# Fitting a minibinder to a Verrucomicrobium response regulator

The binder covers a patch of helices and loops on a response regulator from Verrucomicrobium. This surface is largely hydrophobic, with exposed backbone groups and charged side chains nearby. All structures and binding outcomes here are computed rather than measured.

Target sequence: MKPVTPKDSLRIFIVEDHEAILKMLSGYLRARGHTVVSACDIGNARQSFPGGQWDLLICDKHLPDGDGWELLLEPTQVPEPPYRVAMSGAATDRDVETALIDGCHHLPKPFGIEQIDAIVKAATHRRAGLACGIPRSENV

Starting binder, 76 residues: MKSKLDESELEFFMELLKGYIELKKEIENNKEEESEEELERKREAIEQYWSFLTSFIRENGFSEEEKKEFLEFLRR

Here is the predicted structure of the unmutated complex.
């Protein structure tokens, strides 16, 4: 395995209240050479997220102060919006449909490194496309 | 063990193994004070760690002998 070069390093924001899962996911992504910042609830995420430019946003659905997927659905005002991932433990068919309609990648728990690596690859590809063209609010 | 992981990858993998073992011990040592919700969240974490561990082993080309060694380690 090769660590990514600085050019390929992503800036990743994760919202997850489960400390063990957050530590695992953050640890993996940092070991791959990415920058990771996290929040354990929606309130903290709203204070931290606007202060940076993020390539990838991963939000768990069930957080102590509400539905984390609402962060994914908010209108973006930035020229280079992040690739958005809707993470969940037990998702209904309605939850999956909601994520797909809003252009988010749905990530059910439990997931393996294959799914995380695919997400990172997609986010990297999207960022490369944005650097050459018009910003997009959807994962394309 | 003759994995082809670099030093940072191996360090992450070992921390993941330690986390899995600690979570299993926490469930085995349930103090009856924990709610069903707390226990369910620990089980959720164990399932997630196991999924990550097994996929990591699969994707990084561990030999069948190395896989057996890891499984034996996890049983401790």
């Amino acid at each position: 395995m090769k660590p990514v070069t600085p050019k390929d390093s992503l800036r990743i924001f994760i919202v997850e209240d489960h400390e063990a899962i957050l530590k695992m996911l953050s640890g993996y992504l940092r070991a791959r050479g990415h920058t990771v910042v996290s929040a354990c609830d929606i309130g903290n995420a709203r204070q931290s997220f606007p202060g940076g430019q993020w390539d990838l946003l991963i939000c768990d659905k069930h957080l102590p102060d509400g539905d984390g997927w609402e962060l994914l659905l908010e209108p973006t005002q930035v020229p280079e919006p992040p690739y958005r991932v809707a993470m969940s433990g037990a998702a209904t068919d309605r939850d999956v449909e909601t994520a797909l309609i809003d252009g988010c990648h749905h990530l059910p728990k439990p997931f393996g490194i294959e799914q995380i690596d695919a997400i990172v690859k997609a986010a990297t590809h999207r960022r490369a496309g944005l650097a050459c063209g018009i910003p997009r609010s959807e994962n394309v | 063990m003759k994995s082809k992981l670099d030093e940072s990858e191996l360090e992450f993998f070992m921390e993941l193994l330690k986390g899995y073992i600690e979570l299993k011990k926490e469930i085995e040592n349930n103090k009856e004070e924990e709610s069903e919700e707390e226990l369910e969240r620990k089980r959720e974490a164990i399932e997630q760690y196991w999924s990550f561990l097994t996929s990591f082993i699969r994707e990084n080309g561990f030999s069948e002998e190395e896989k057996k060694e890891f499984l034996e380690f996890l049983r401790r």

Each mutant is made from, and compared with, the parent: the best design so far. Swapped residues always belong to the binder.

## Mutant 1

Problem: Glu9, in the binder's first helix, touches target Met1. Phe52, in its second, lies against target Met24, Tyr28, Phe111, Gly112, Ile113 and Ile116. What comes of glutamine in place of Glu9 and tryptophan in place of Phe52?

Solution: The mutant is predicted to bind more weakly. Trp52 reaches target Leu25 and hydrogen-bonds to the Phe111 backbone, but Gln9 lets go of the target and binder Tyr49 loses target Ala20. The bigger ring may displace its neighbours, though either swap could be responsible.

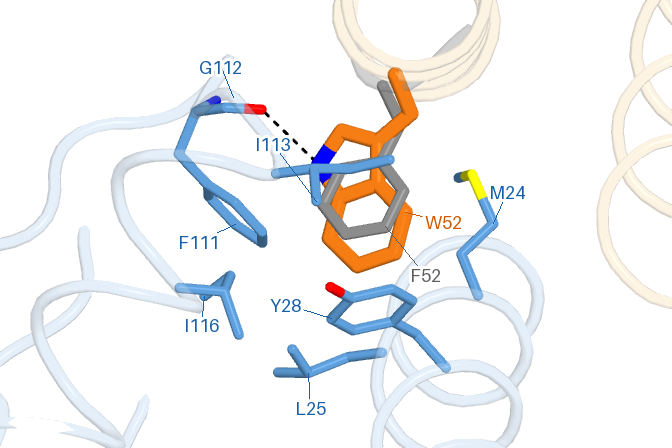
Tryptophan (orange) in place of Phe52 (gray), with target residues including Met24, Tyr28 and Phe111 in blue. The close-ups each come from a single predicted structure, whose polar contacts are dashed; the discussion ignores those that don't recur across predictions.

## Mutant 2

Problem: One turn beyond the heavily engaged Phe52, binder Phe56 touches target Tyr28 and Ile113. What about tyrosine in place of Phe52 and tryptophan in place of Phe56?

Solution: This pair scores far below the parent, and no reliable bound arrangement emerges. Extra bulk and polarity may suit this hydrophobic patch poorly.

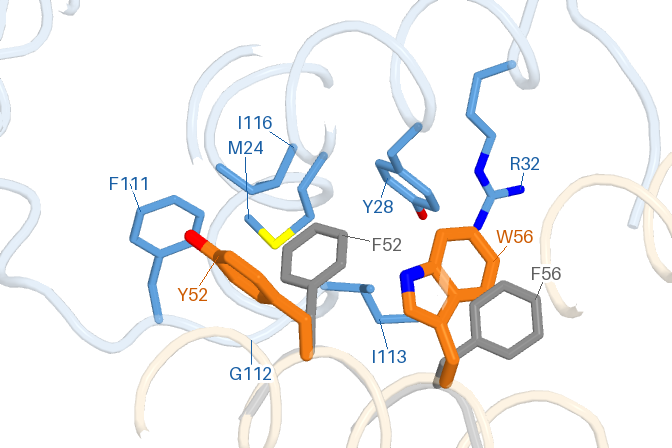
Tyrosine in place of Phe52 and tryptophan in place of Phe56, overlaid on the parent's pose near target Met24, Tyr28 and Ile113.

## Mutant 3

Problem: Binder Phe52 spans the target from Met24 and Tyr28 to the Phe111 loop. How does leucine in place of Phe52 fare?

Solution: It is predicted to bind more tightly and becomes the parent. Leu52 keeps only target Met24, Phe111 and Gly112, while binder Arg41 gains a hydrogen bond to the target's Asp17 backbone and binder Glu44 meets target His18. A smaller side chain may let the helix settle better.

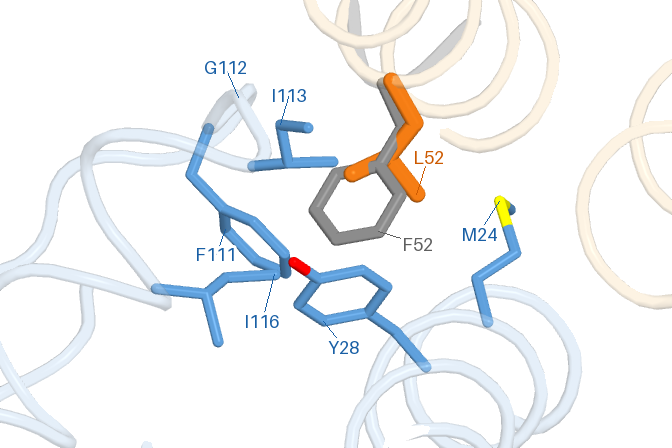
Leucine in place of Phe52, with target Met24, Tyr28 and Phe111.

## Mutant 4

Problem: In the second helix, Glu47 touches target Pro110, and Glu59 touches target Ile113 and the like-charged Glu114. What happens with arginine in place of Glu47 and lysine in place of Glu59?

Solution: Predicted binding is about the same, so the parent stays. Arg47 only grazes Pro110, and Lys59 forms a salt bridge with target Asp117. Exposed charge pairs may earn little because water competes for them.

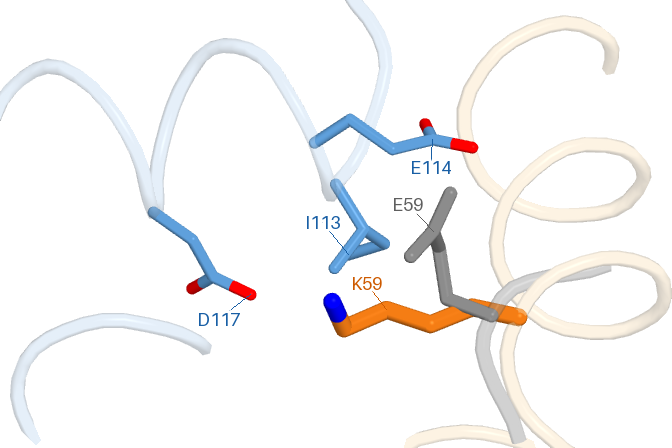
Lysine in place of Glu59, with target Ile113, Glu114 and Asp117.

## Mutant 5

Problem: On the same helix, Tyr49 touches target Met24, while Ser55 meets target Gly112 and hydrogen-bonds to the Ile113 backbone. What follows from arginine in place of Tyr49 and alanine in place of Ser55?

Solution: The mutant scores far below the parent and cannot be placed reliably on the target. A charge beside Met24, the missing serine hydroxyl, or both could be the cause.

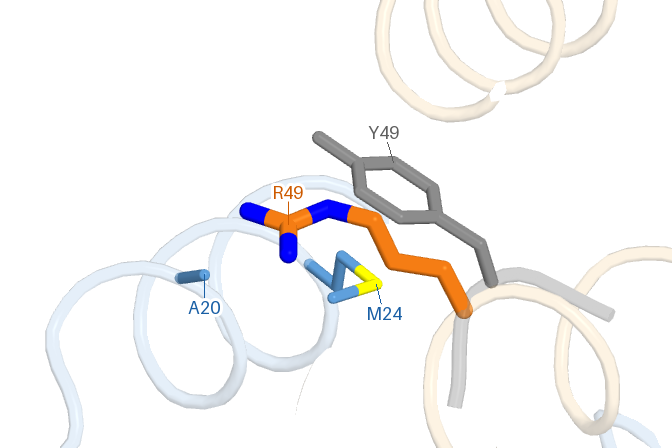
Arginine in place of Tyr49, overlaid on the parent's pose near target Ala20 and Met24.

## Mutant 6

Problem: Asp6, in a loop, brushes the target's N-terminus, and Phe56 now touches target Ile113. How do threonine in place of Asp6 and methionine in place of Phe56 compare?

Solution: Tighter binding is predicted, and both swaps carry forward. Met56 reaches target Tyr28 as well as Ile113. Thr6 stays peripheral, while binder Glu9 and Phe12 gain target Ala31. Flexible methionine may fit better, but neither swap is tested alone.

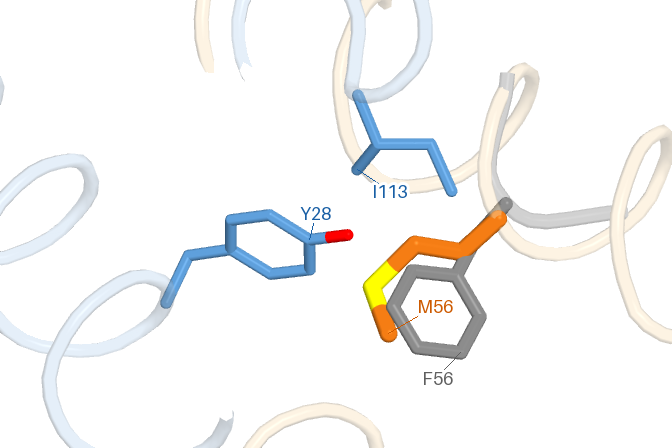
Methionine in place of Phe56, with target Tyr28 and Ile113.

## Mutant 7

Problem: Ser8, early in the first helix, grazes target Ala31. What does proline in place of Ser8 do?

Solution: It scores level with the parent and is not kept. Pro8 rests against Ala31, apparently to little effect. Helices often tolerate proline in their first turn.

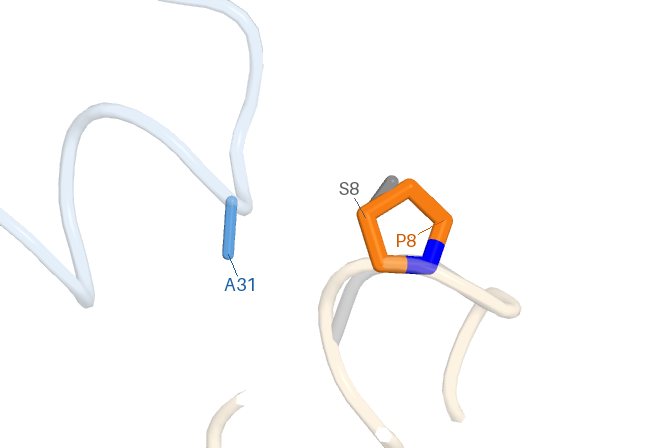
Proline in place of Ser8, with target Ala31.

## Mutant 8

Problem: Phe12, in the first helix, covers target Met24, Gly27, Tyr28 and Ala31. What about leucine in place of Phe12?

Solution: Predicted binding weakens. Leu12 retains only Gly27 and Tyr28, and binder Glu9 loses its salt bridge to target Arg32. A broad ring probably covers the flat surface over glycine better.

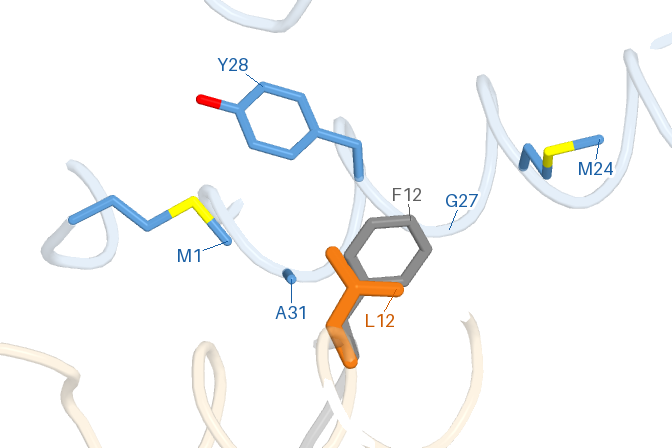
Leucine in place of Phe12, with target Met24, Gly27, Tyr28 and Ala31.

## Mutant 9

Problem: Ser8 skims target Ala31. Ser51, in the second helix, touches target Pro110 and hydrogen-bonds to the Phe111 and Gly112 backbone. What results from proline in place of Ser8 and alanine in place of Ser51?

Solution: The mutant scores about even, and the parent stays. Pro8 meets Ala31, while Ala51 keeps Pro110 without the hydrogen bonds. Those bonds may only repay the cost of removing water from the hydroxyl.

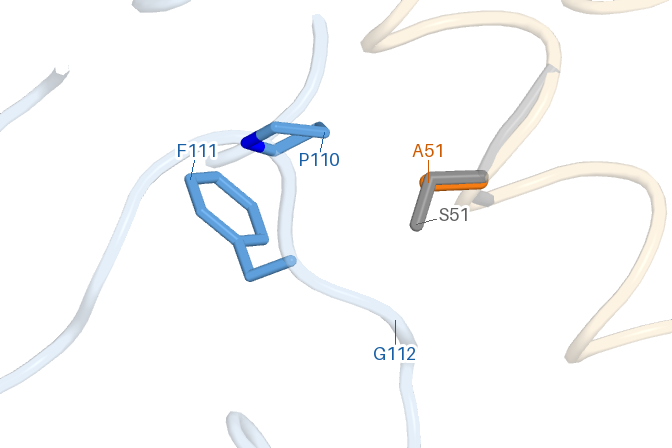
Alanine in place of Ser51, with target Pro110, Phe111 and Gly112.

## Mutant 10

Problem: Lys4, in a loop, has no lasting target contact, whereas Ser51 bonds to the target backbone. How do asparagine in place of Lys4 and alanine in place of Ser51 fare?

Solution: Predicted binding hardly changes, and neither is kept. Asn4 stays free and Ala51 touches target Pro110, again suggesting a dispensable hydroxyl.

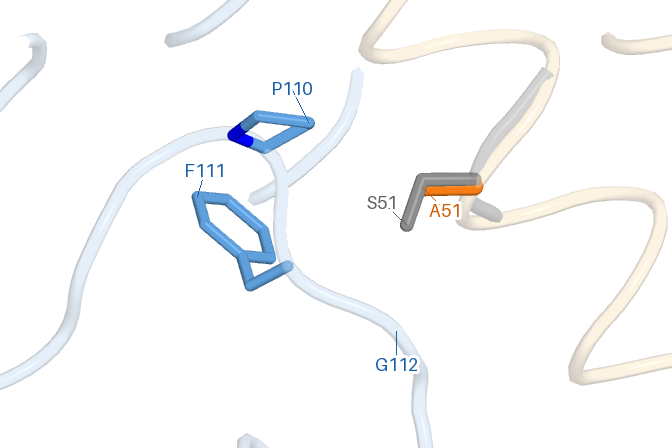
Alanine in place of Ser51, beside target Pro110, Phe111 and Gly112.

## Mutant 11

Problem: Glu47 now grazes target Pro110. Its neighbour Gln48 touches target Ile21, Met24, Pro110 and Phe111, hydrogen-bonding to the Phe111 backbone. What happens with arginine in place of Glu47 and valine in place of Gln48?

Solution: Much weaker binding is predicted. Arg47 leans on Pro110, and Val48 gains target Lys109 but loses Ile21 and the hydrogen bond. That bond may matter, though this pair cannot separate the swaps.

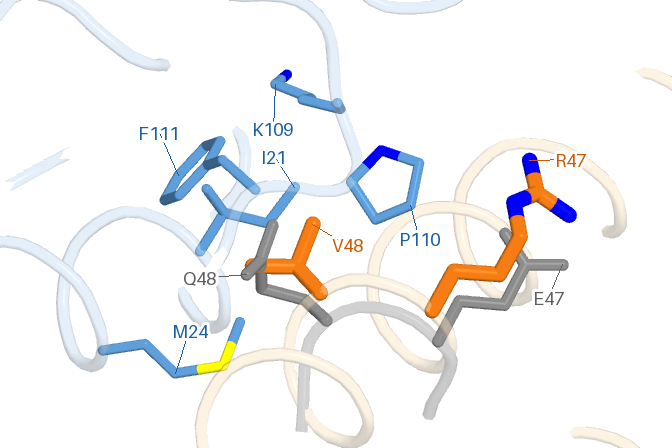
Arginine in place of Glu47 and valine in place of Gln48, with target Ile21, Pro110 and Phe111.

## Mutant 12

Problem: Glu22, in the first helix, has no regular target partner, while Glu59 touches target Ile113 near Glu114. What comes of lysine in place of Glu22 and lysine in place of Glu59?

Solution: The mutant scores alongside the parent, which stays. Lys22 remains free and Lys59 keeps Ile113, so repulsion from Glu114 seems to cost little.

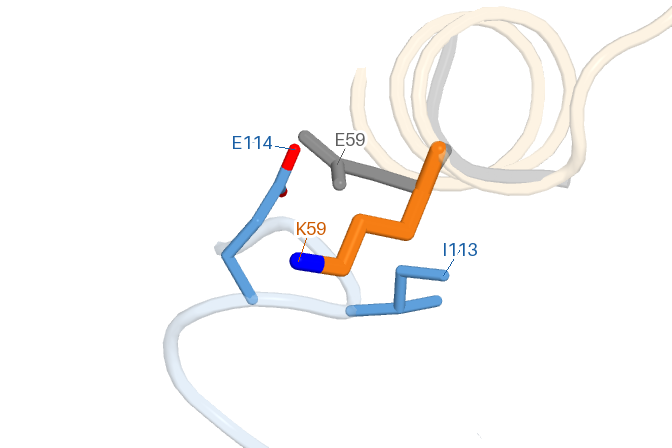
Lysine in place of Glu59, with target Ile113 and Glu114.

## Mutant 13

Problem: Glu7, in the first helix, makes no persistent target contact. What does isoleucine in place of Glu7 do?

Solution: Predicted binding is essentially unchanged, and the swap is dropped. Ile7 finds no partner either, which probably explains the result.

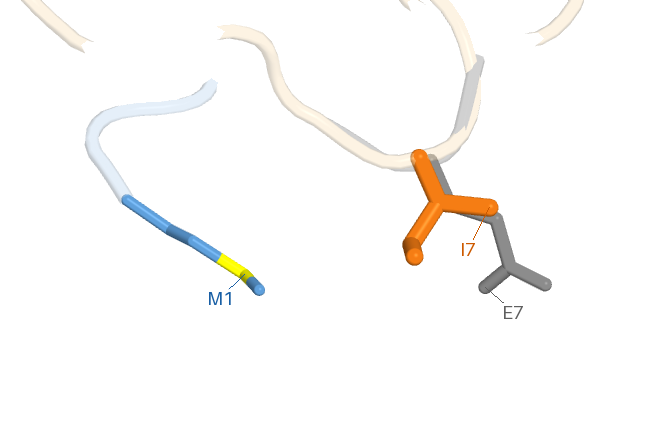
Isoleucine in place of Glu7, with target Met1.

## Mutant 14

Problem: Gln48 lies against target Ile21, Met24, Pro110 and Phe111 and bonds to the Phe111 backbone. How does valine in place of Gln48 fare alone?

Solution: It scores below the parent. Val48 touches the same residues but cannot make the hydrogen bond, a likely cause alongside valine's poor fit in helices.

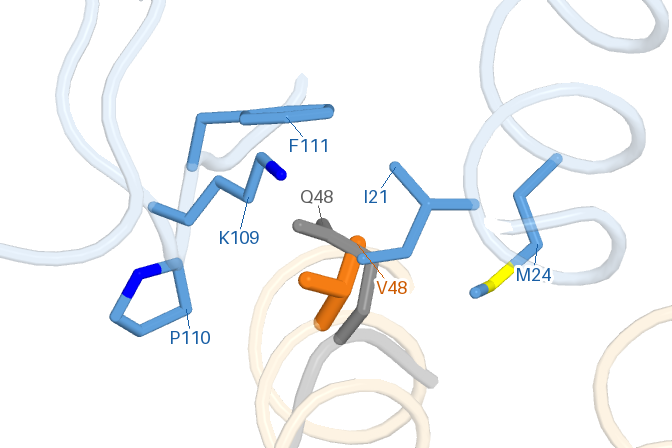
Valine in place of Gln48, with target Ile21, Met24, Pro110 and Phe111.

## Mutant 15

Problem: Gln48 bonds to target Phe111, while Leu74, in the third helix, has no stable target contact. What about valine in place of Gln48 with valine in place of Leu74?

Solution: The mutant scores far below the parent, with no trustworthy bound structure. The drop exceeds that for Val48 alone, so Leu74 may support the binder's fold, though interface contacts cannot show this.

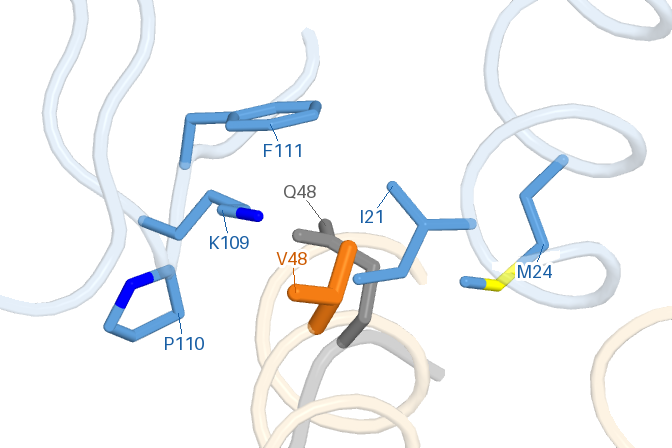
Valine in place of Gln48, beside target Ile21, Met24 and Phe111.

## Mutant 16

Problem: Lys4 sits in the opening loop without engaging the target. What does asparagine in place of Lys4 do alone?

Solution: It scores on a par with the parent and is not kept. Asn4 is also unengaged, so this position probably contributes little.

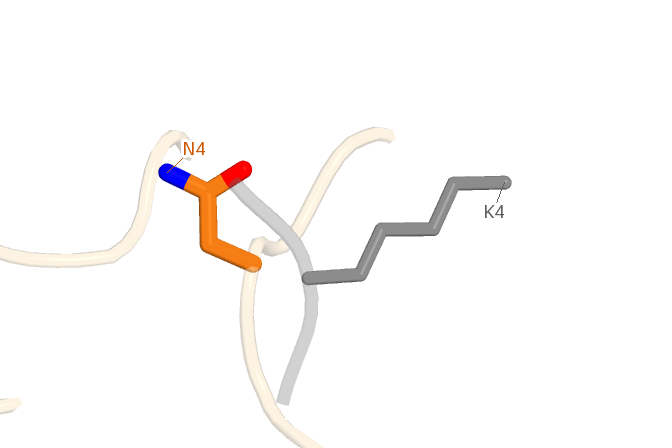
Asparagine in place of Lys4, with no target residue near enough to draw.

## What this target wants

The best design is mutant 6, predicted to bind much more tightly than the start. It carries threonine in place of Asp6, leucine in place of Phe52 and methionine in place of Phe56.

Final sequence: MKSKLTESELEFFMELLKGYIELKKEIENNKEEESEEELERKREAIEQYWSLLTSMIRENGFSEEEKKEFLEFLRR

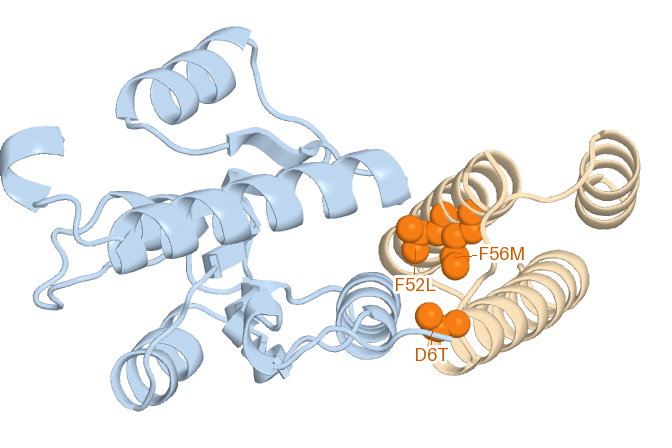
The final complex, with the target pale blue, the binder pale orange and the changed side chains as orange spheres.

The predictions favor well-sized hydrophobic side chains over target Met24, Tyr28 and Ile113: an aromatic ring at binder position 12, leucine at 52 and possibly methionine at 56, supported by Leu16 and Tyr49. They also favor glutamine at 48, bonding to the target's Phe111 backbone. Binder Ser55 bonds to the same stretch, while the Ser51 hydroxyl appears optional. Around the edge, binder Glu9, Arg41 and Arg58 form modelled salt bridges with target Arg32, Asp17 and Glu114, respectively, though none is tested alone.

The predictions argue against leucine at 12 and valine at 48. On paired swaps only, they also disfavor larger rings at 52 and 56, arginine at 49 with alanine at 55, and shortening Leu74. Reversing the charge at 59 or changing positions 4, 7 and 8 brings no predicted gain.